# Fitting a nanobody to ribosomal protein uS8c

The surface this nanobody covers on small ribosomal subunit protein uS8c is mostly β-strand, bordered by loops and part of a helix. It mixes hydrophobic side chains with serines and charged residues.

Target sequence: MGNDIIANMITAIRNANLGRAETVEVPATNLTRNIAKILLREGFIESFSEHQENKNSFLIFILKYRGKKRKPYITTLRRISKPGLRIYSNYQEIPRVLGGTGIVILSTSRGIITDREARQKQVGGEILCYVW

Starting nanobody: QVQLQESGGGLVQAGGSLRLSCATSTHTLSDYFMAWFRQAPGKEREFVAVLSRSGRYTDYANSVKNRFTISRDNAKNTVYLQMNSLKPEDTAVYYCAAARAVENWRSSEEYDNWGQGTQVTVSS

Structure prediction before any mutation:
């Protein structure tokens, strides 16, 4: 399915981590920009930058690795809500990932935010993905 | 505040080479994204090169790609810009810039620490 931008982004990051690539490119959309900001703020990526080539805009993420084995900082990205099966939660029932060590990224009326932010703002929304 | 000091500028003939240096005694440069920008008279400051904090990622403006190389010597706490095959259009004041975090490393607004600049003049 070529129109699931989040699934495509998750696959690109997963493949880049397996090969220990320094960067990964994803299409630049409002959705991918907001997810990138969360990943950066939460310490999962070193940085990102938007580039334009011809008529297409792309984000380039600089990926983070730790130790001599270069273990990726993003251990897992899991797509939750997808076309054909949308998953919603109110702020009280948002799952805790790894006891709170991971994050849940949601699409809400207050924008693309984390589970912590959703609980603080008392808003529910669509659960996009888990990151740990 | 990171106090950045550039050096190595000067007058050089077209086709020649220069190496610019950027150093500080106040901070460890490997904690920062380090970039070079340049500004020709009457023009806006433009991106030249960037080095990520880890030193594993670099990016270059198309106009300097394959001619300029950004690097860092951690023992000397110094970032360099090696400029080869210089052209008259490379004439500008070159600035070193630093930021701990960036969301668009080619944008000068992302950098909050700047040196005073060093003049590079390329004669034909």
């Amino acid at each position: 399915m070529g129109n699931d931008i989040i699934a495509n982004m998750i696959t690109a990051i997963r493949n880049a981590n397996l090969g220990r690539a320094e960067t990964v490119e994803v299409p630049a959309t409002n959705l991918t920009r907001n997810i990138a900001k969360i990943l950066l703020r939460e310490g999962f990526i070193e940085s990102f930058s938007e580039h334009q080539e011809n008529k297409n805009s792309f984000l380039i993420f600089i990926l983070k690795y730790r130790g001599k084995k270069r273990k990726p900082y993003i251990t897992t990205l899991r797509r939750i809500s997808k076309p054909g099966l949308r998953i919603y939660s109110n702020y009280q029932e948002i799952p805790r990932v790894l006891g709170g060590t991971g994050i849940v990224i949601l699409s809400t009326s207050r924008g693309i935010i984390t589970d912590r932010e959703a609980r603080q703002k008392q808003v529910g929304g669509e659960i996009l993905c888990y990151v740990w | 505040q990171v106090q950045l000091q550039e050096s190595g500028g000067g007058l050089v003939q077209a086709g020649g080479s220069l190496r610019l240096s950027c150093a500080t005694s106040t901070h460890t440069l490997s904690d920062y994204f380090m970039a070079w920008f340049r500004q020709a008279p009457g023009k806006e400051r433009e991106f030249v090169a960037v080095l990520s904090r880890s030193g594993r990622y670099t990016d270059y403006a198309n106009s300097v790609k394959n001619r300029f190389t950004i690097s860092r010597d951690n023992a000397k706490n110094t970032v360099y810009l090696q400029m080869n095959s210089l052209k008259p259009e490379d004439t500008a004041v070159y600035y070193c810039a630093a930021a701990r975090a960036v969301e668009n490393w080619r944008s000068s607004e992302e950098y909050d620490n700047w040196g005073q600049g060093t003049q590079v003049t390329v004669s034909s």

All structures and binding outcomes here are computed, not measured. Numbering runs sequentially along each chain, not by an antibody scheme, and every edit is to the nanobody.

## Mutant 1

Q: Phe33 in CDR1 rests on target Glu46, Ser47 and Ile62. In CDR3, Asn104 hydrogen-bonds to target Ser49, while Trp105 covers target Ser47 through Ser49, His51, Ile60 and Ile62. What do p.Phe33Val, p.Asn104Leu and p.Trp105Leu do?

A: They are expected to hurt, and no reliable pose emerges. Losing aromatic surface and a polar side chain together may be responsible.

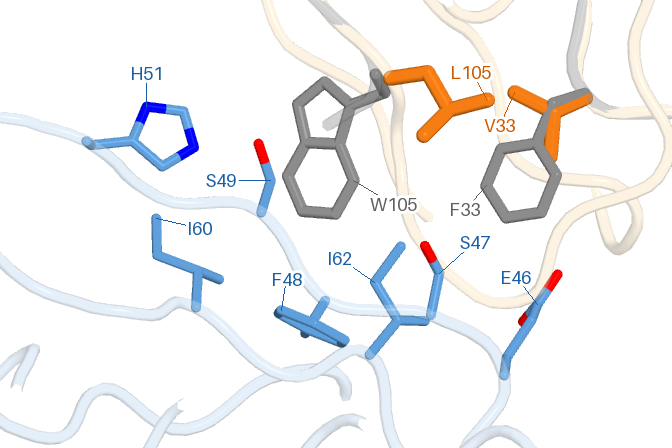
Edits p.Trp105Leu and p.Phe33Val on the earlier pose near target Glu46, Phe48 and Ile62, with old side chains gray, new ones orange and target residues blue. The close-ups each come from a single predicted structure, whose polar contacts are dashed; the discussion ignores those that don't recur across predictions.

## Mutant 2

Q: Asp59 grazes target His51, Arg106 packs against it, and Asn104 bonds to target Ser49. How do p.Asp59Asn, p.Asn104Ile and p.Arg106Tyr fare?

A: The mutant ranks worse and cannot be placed confidently. Isoleucine cannot make asparagine's side-chain hydrogen bond, which may contribute.

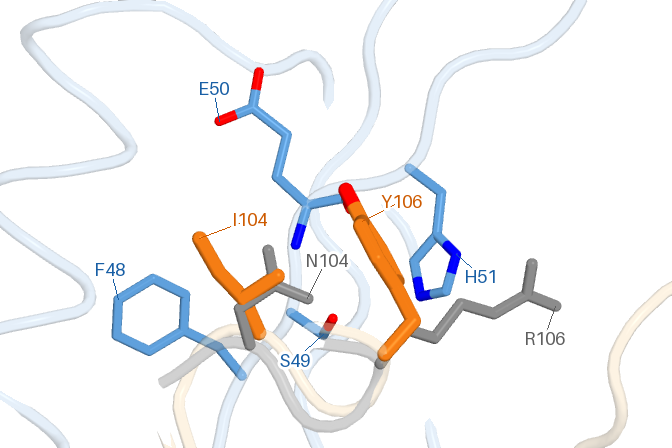
Edits p.Asn104Ile and p.Arg106Tyr on the earlier pose, near target Ser49 and His51.

## Mutant 3

Q: Phe33 meets target Glu46, Ser47 and Ile62, and Glu103 lies against target Leu40 and Phe48. What follows from p.Phe33Ile and p.Glu103Asp?

A: A predicted gain, and both carry forward. Ile33 touches lightly and Asp103 keeps Phe48, while binder Ser52 and Arg53 now pack against target Ile62 and Glu46, respectively. Smaller side chains may let CDR2 settle closer, although Arg53 nears the like charge of target Lys64 and Trp105 loses its packing on target Ser47.

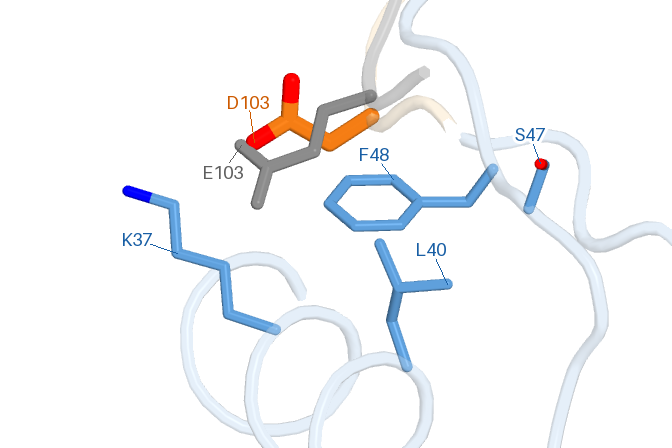
Edit p.Glu103Asp near target Leu40 and Phe48.

## Mutant 4

Q: Ile33 skims target Glu46, Ser47 and Ile62. Does p.Ile33Leu matter?

A: It is predicted to improve binding and is kept. Leu33 touches just as lightly, but binder Trp105 regains target Ser47. Moving the side-chain branch away from the backbone may help neighbors fit.

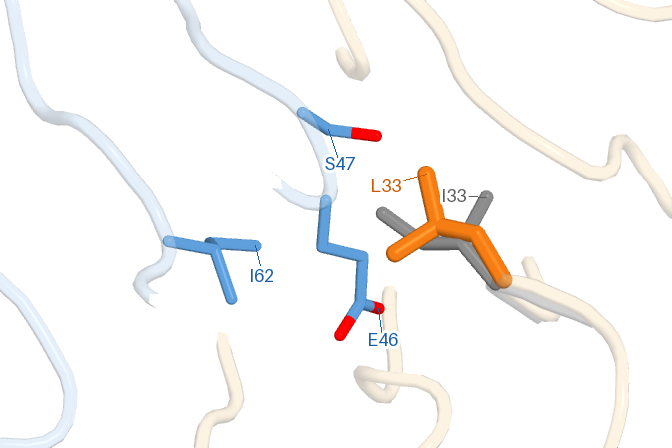
Edit p.Ile33Leu beside target Glu46, Ser47 and Ile62.

## Mutant 5

Q: Tyr57 in CDR2 sits on target Thr23 and Ile62. What happens when p.Tyr57Phe removes its hydroxyl?

A: The ranking is about the same, and the edit is not kept. Phe57 holds both contacts, so the hydroxyl seems dispensable.

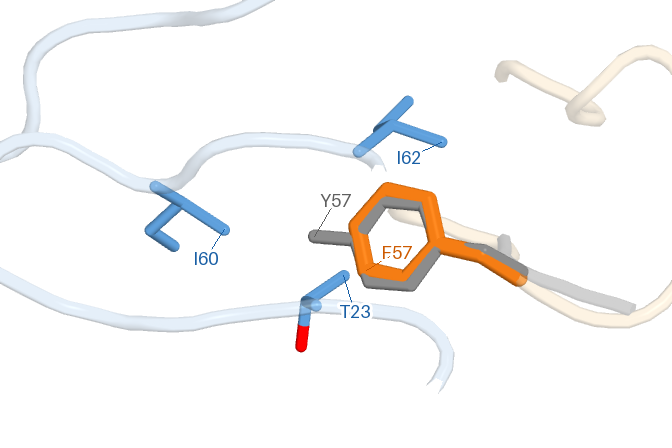
Edit p.Tyr57Phe beside target Thr23 and Ile62.

## Mutant 6

Q: Tyr57 still meets target Thr23 and Ile62, Val102 makes backbone hydrogen bonds with target Ser47 and Phe48, and Glu110 has no lasting contact. What about p.Tyr57Phe, p.Val102Pro and p.Glu110Ser?

A: This ranks better and becomes the best design so far. Pro102 keeps the Ser47 bond and adds packing there, the backbone bond with Phe48 passes to binder Trp105, and Leu33 settles on target Glu46. Phe57 keeps its partners, and Ser110 gains none. Proline is rigid and lacks a backbone NH, so it may reshape CDR3's pairing with the strand, though this mutant does not isolate it.

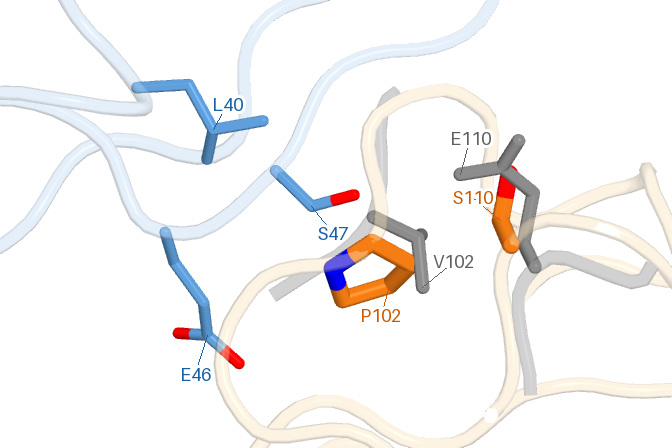
Edits p.Val102Pro and p.Glu110Ser, with target Leu40, Glu46 and Ser47.

## Mutant 7

Q: Arg106 leans on target His51. How does p.Arg106Tyr fare alone?

A: It is predicted to impair binding. Tyr106 only brushes target Ser49, Glu50 and His51, Asn104 loses its hydrogen bond, and Leu33 and Pro102 lose packing. New hydrogen bonds from Trp105 and a salt bridge from Arg53 to target Glu46 apparently do not compensate.

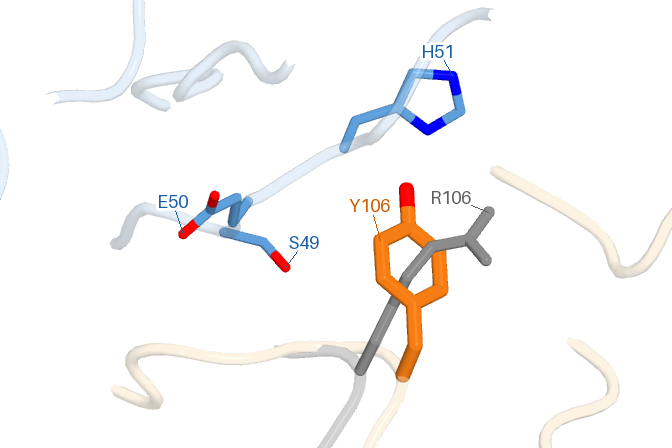
Edit p.Arg106Tyr near target Ser49, Glu50 and His51.

## Mutant 8

Q: Arg56 lies against target Glu22 and the like-charged Arg70, and Phe57 against target Thr23 and Ile62. What do p.Arg56Leu and p.Phe57Leu bring?

A: A large predicted loss. Leu56 keeps only Glu22, Leu57 keeps both partners, and binder Ser54 gains a hydrogen bond to Glu22. The contacts hardly explain so large a drop, though leucine may fit less well than a flat ring.

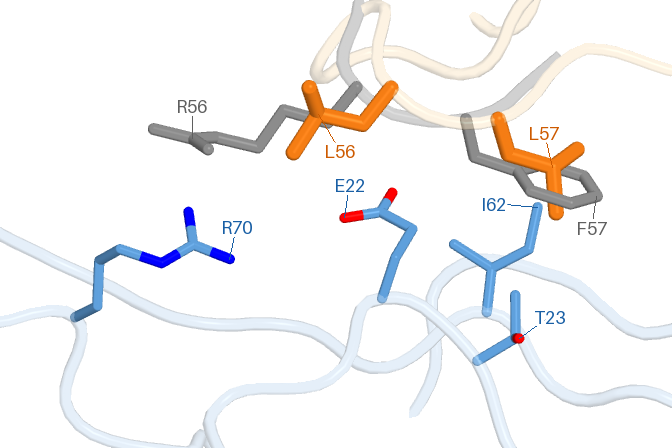
Edits p.Phe57Leu and p.Arg56Leu near target Glu22, Thr23, Ile62 and Arg70.

## Mutant 9

Q: Arg56 contacts target Glu22 and Arg70, while Trp105 spans target Ser47 through Ser49, Ile60 and Ile62. Where do p.Arg56Gly and p.Trp105Phe rank?

A: About level, so neither is kept. Gly56 grazes Glu22, and Phe105 preserves the Phe48 backbone bond and all packing except Ser47. A smaller ring seems adequate and the arginine dispensable, unless opposing effects cancel.

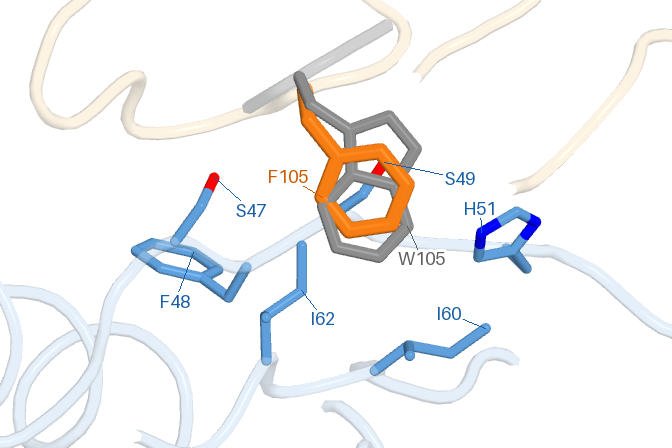
Edit p.Trp105Phe near target Phe48, Ile60 and Ile62.

## Mutant 10

Q: Arg53 has packing and a backbone hydrogen bond with target Glu46, Ser54 skims target Glu22, and Arg56 meets target Glu22 and Arg70. What comes of p.Arg53Tyr, p.Ser54Gly and p.Arg56Lys?

A: The mutant ranks far worse, with no dependable pose. Removing a positive charge near Glu46 while loosening CDR2 with glycine is one possible cause.

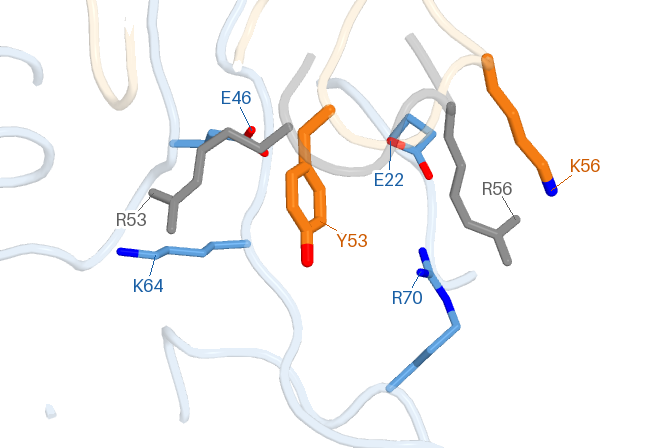
Edits p.Arg53Tyr and p.Arg56Lys, with target Glu22, Glu46, Lys64 and Arg70.

## Mutant 11

Q: Ser52 now lightly touches target Glu46 and Ile62, and Asp103 rests on target Phe48. How do p.Ser52Met and p.Asp103Phe compare?

A: They are expected to hurt. Met52 packs against both neighbors, and Phe103 adds target Lys37 and Leu40. Despite new polar contacts elsewhere, Asn104's bond to target Ser49 and Trp105's to Phe48 disappear, suggesting that bulk disturbs strand pairing.

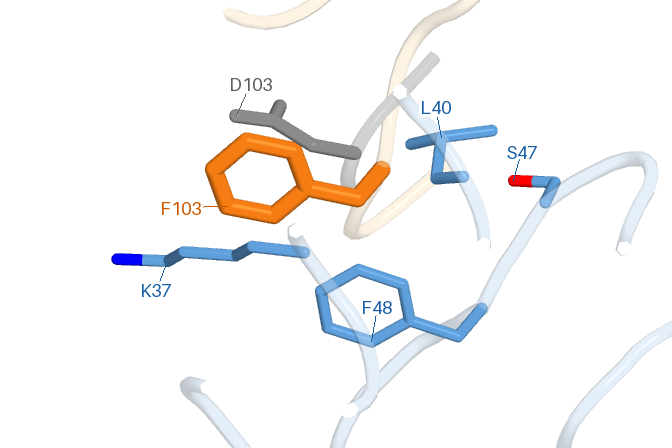
Edit p.Asp103Phe near target Lys37, Leu40 and Phe48.

## Mutant 12

Q: With Asp103 against target Phe48, what does p.Asp103Phe do alone?

A: It also ranks worse. Phe103 adds target Leu40, but binder Trp105 loses its Phe48 backbone bond and its packing on target Ser47. The extra hydrophobic contact seems to cost CDR3 its alignment.

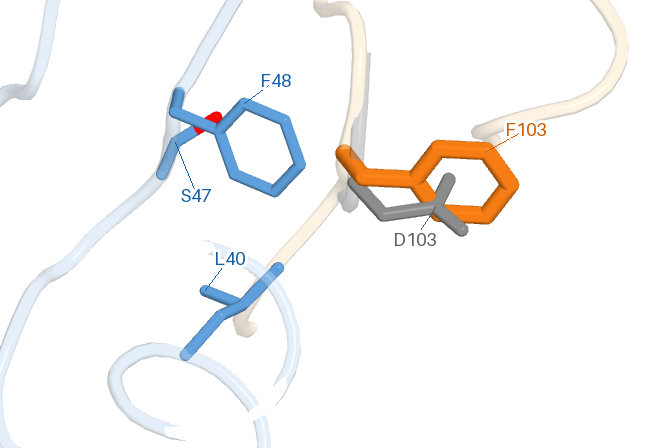
Edit p.Asp103Phe beside target Leu40, Ser47 and Phe48.

## Mutant 13

Q: Leu33 meets target Glu46, Arg56 target Glu22 and Arg70, and Phe57 target Thr23 and Ile62. What results from p.Leu33Phe, p.Arg56Lys and p.Phe57Trp?

A: The predicted loss is large, and the pose is uncertain. The larger side chains may crowd the area around Ile62, but no single edit can be blamed.

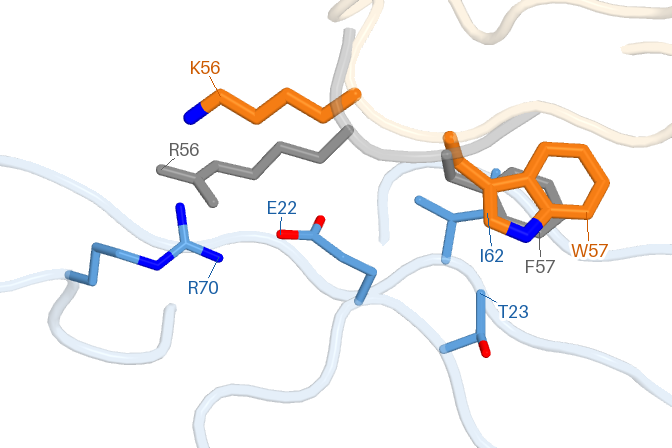
Edits p.Phe57Trp and p.Arg56Lys, with target Glu22, Thr23, Ile62 and Arg70.

## Mutant 14

Q: Pro102 has packing and a backbone hydrogen bond with target Ser47. What does p.Pro102Ala change?

A: It is predicted to impair binding. Ala102 keeps that bond and takes over the one to target Phe48 from Trp105, while Leu33 loses its packing. This resembles the earlier valine arrangement, suggesting that proline sets a more favorable loop shape.

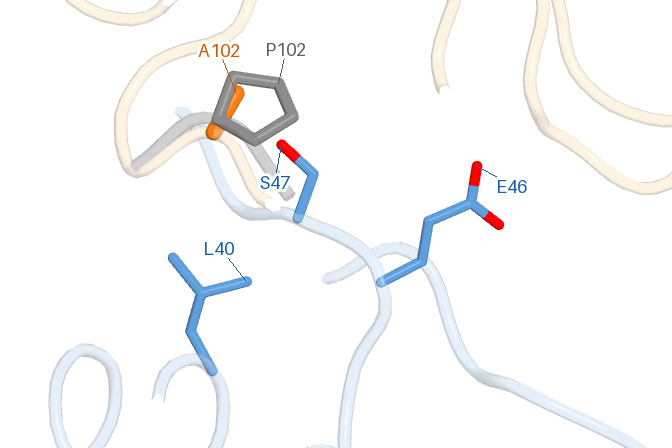
Edit p.Pro102Ala near target Leu40, Glu46 and Ser47.

## Mutant 15

Q: Asp59 brushes target His51, and Ala101 sits on target Leu40. How about p.Asp59Glu and p.Ala101Gly?

A: Predicted binding is essentially unchanged, and neither is kept. Glu59 still brushes His51, and Gly101 skims target Leu40 and Glu46. Neither side chain appears critical.

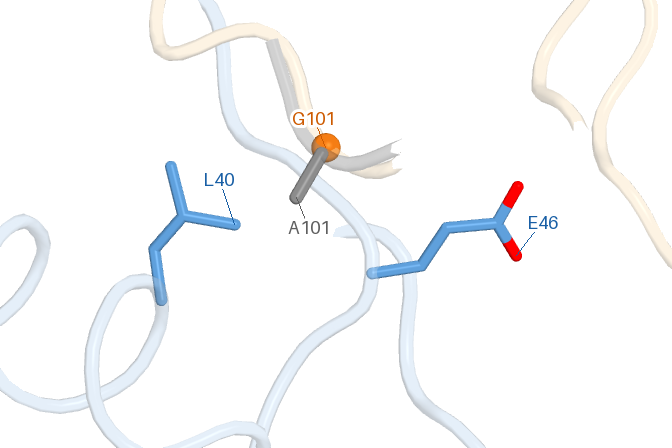
Edit p.Ala101Gly near target Leu40 and Glu46.

## Mutant 16

Q: Ser52 makes only glancing contact with target Glu46 and Ile62. What is the effect of p.Ser52Asp?

A: It is expected to hurt greatly. Asp52 packs against Ile62 but lies near target Glu22 and Glu46, while binder Leu33 and Trp105 each lose some packing. Repulsion between negative charges is the likely cause.

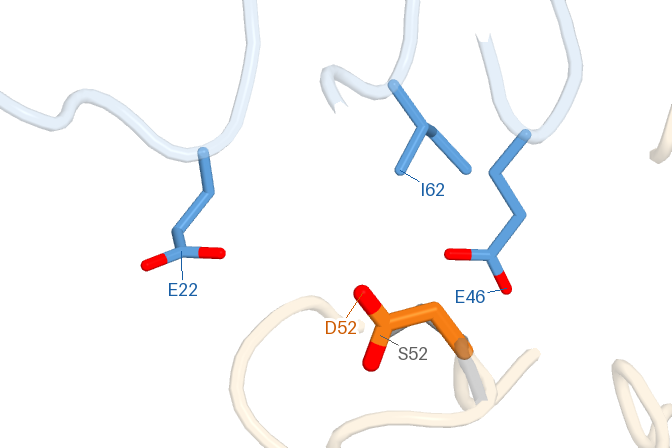
Edit p.Ser52Asp among target Glu22, Glu46 and Ile62.

## What this target wants

The overall best is mutant 6, carrying p.Phe33Leu, p.Tyr57Phe, p.Val102Pro, p.Glu103Asp and p.Glu110Ser. It ranks far better than the start, with a moderately confident predicted interface.

Final nanobody: QVQLQESGGGLVQAGGSLRLSCATSTHTLSDYLMAWFRQAPGKEREFVAVLSRSGRFTDYANSVKNRFTISRDNAKNTVYLQMNSLKPEDTAVYYCAAARAPDNWRSSESYDNWGQGTQVTVSS

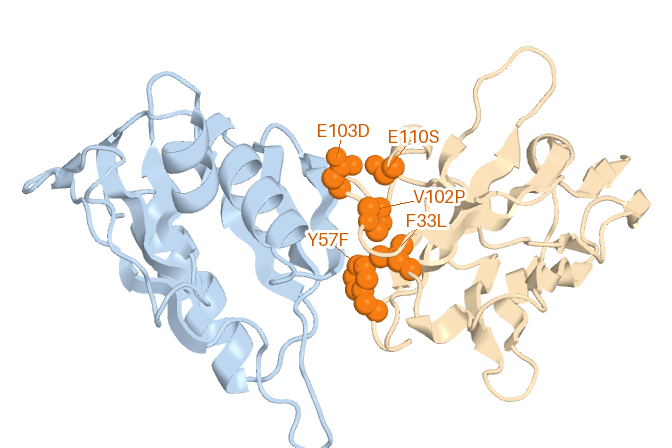
The final complex, with the target pale blue, the binder pale orange and side chains that differ from the start as orange spheres.

The predictions favor a CDR3 aligned with the target strand from Ser47 to His51. In the binder, that means proline at 102, an aromatic residue at 105 whose backbone bonds to target Phe48, and arginine over tyrosine at 106. Aspartate beats phenylalanine at 103. Asn104 supplies a hydrogen bond, though it is never edited alone.

Elsewhere in the binder, they favor leucine over isoleucine at 33 and accept phenylalanine or tyrosine at 57, against target Thr23 and Ile62. Small, neutral Ser52 appears worth keeping, as does Arg53, on less direct evidence. They disfavor negative charge near target Glu22 and Glu46, and added bulk that gains contacts at the expense of backbone pairing.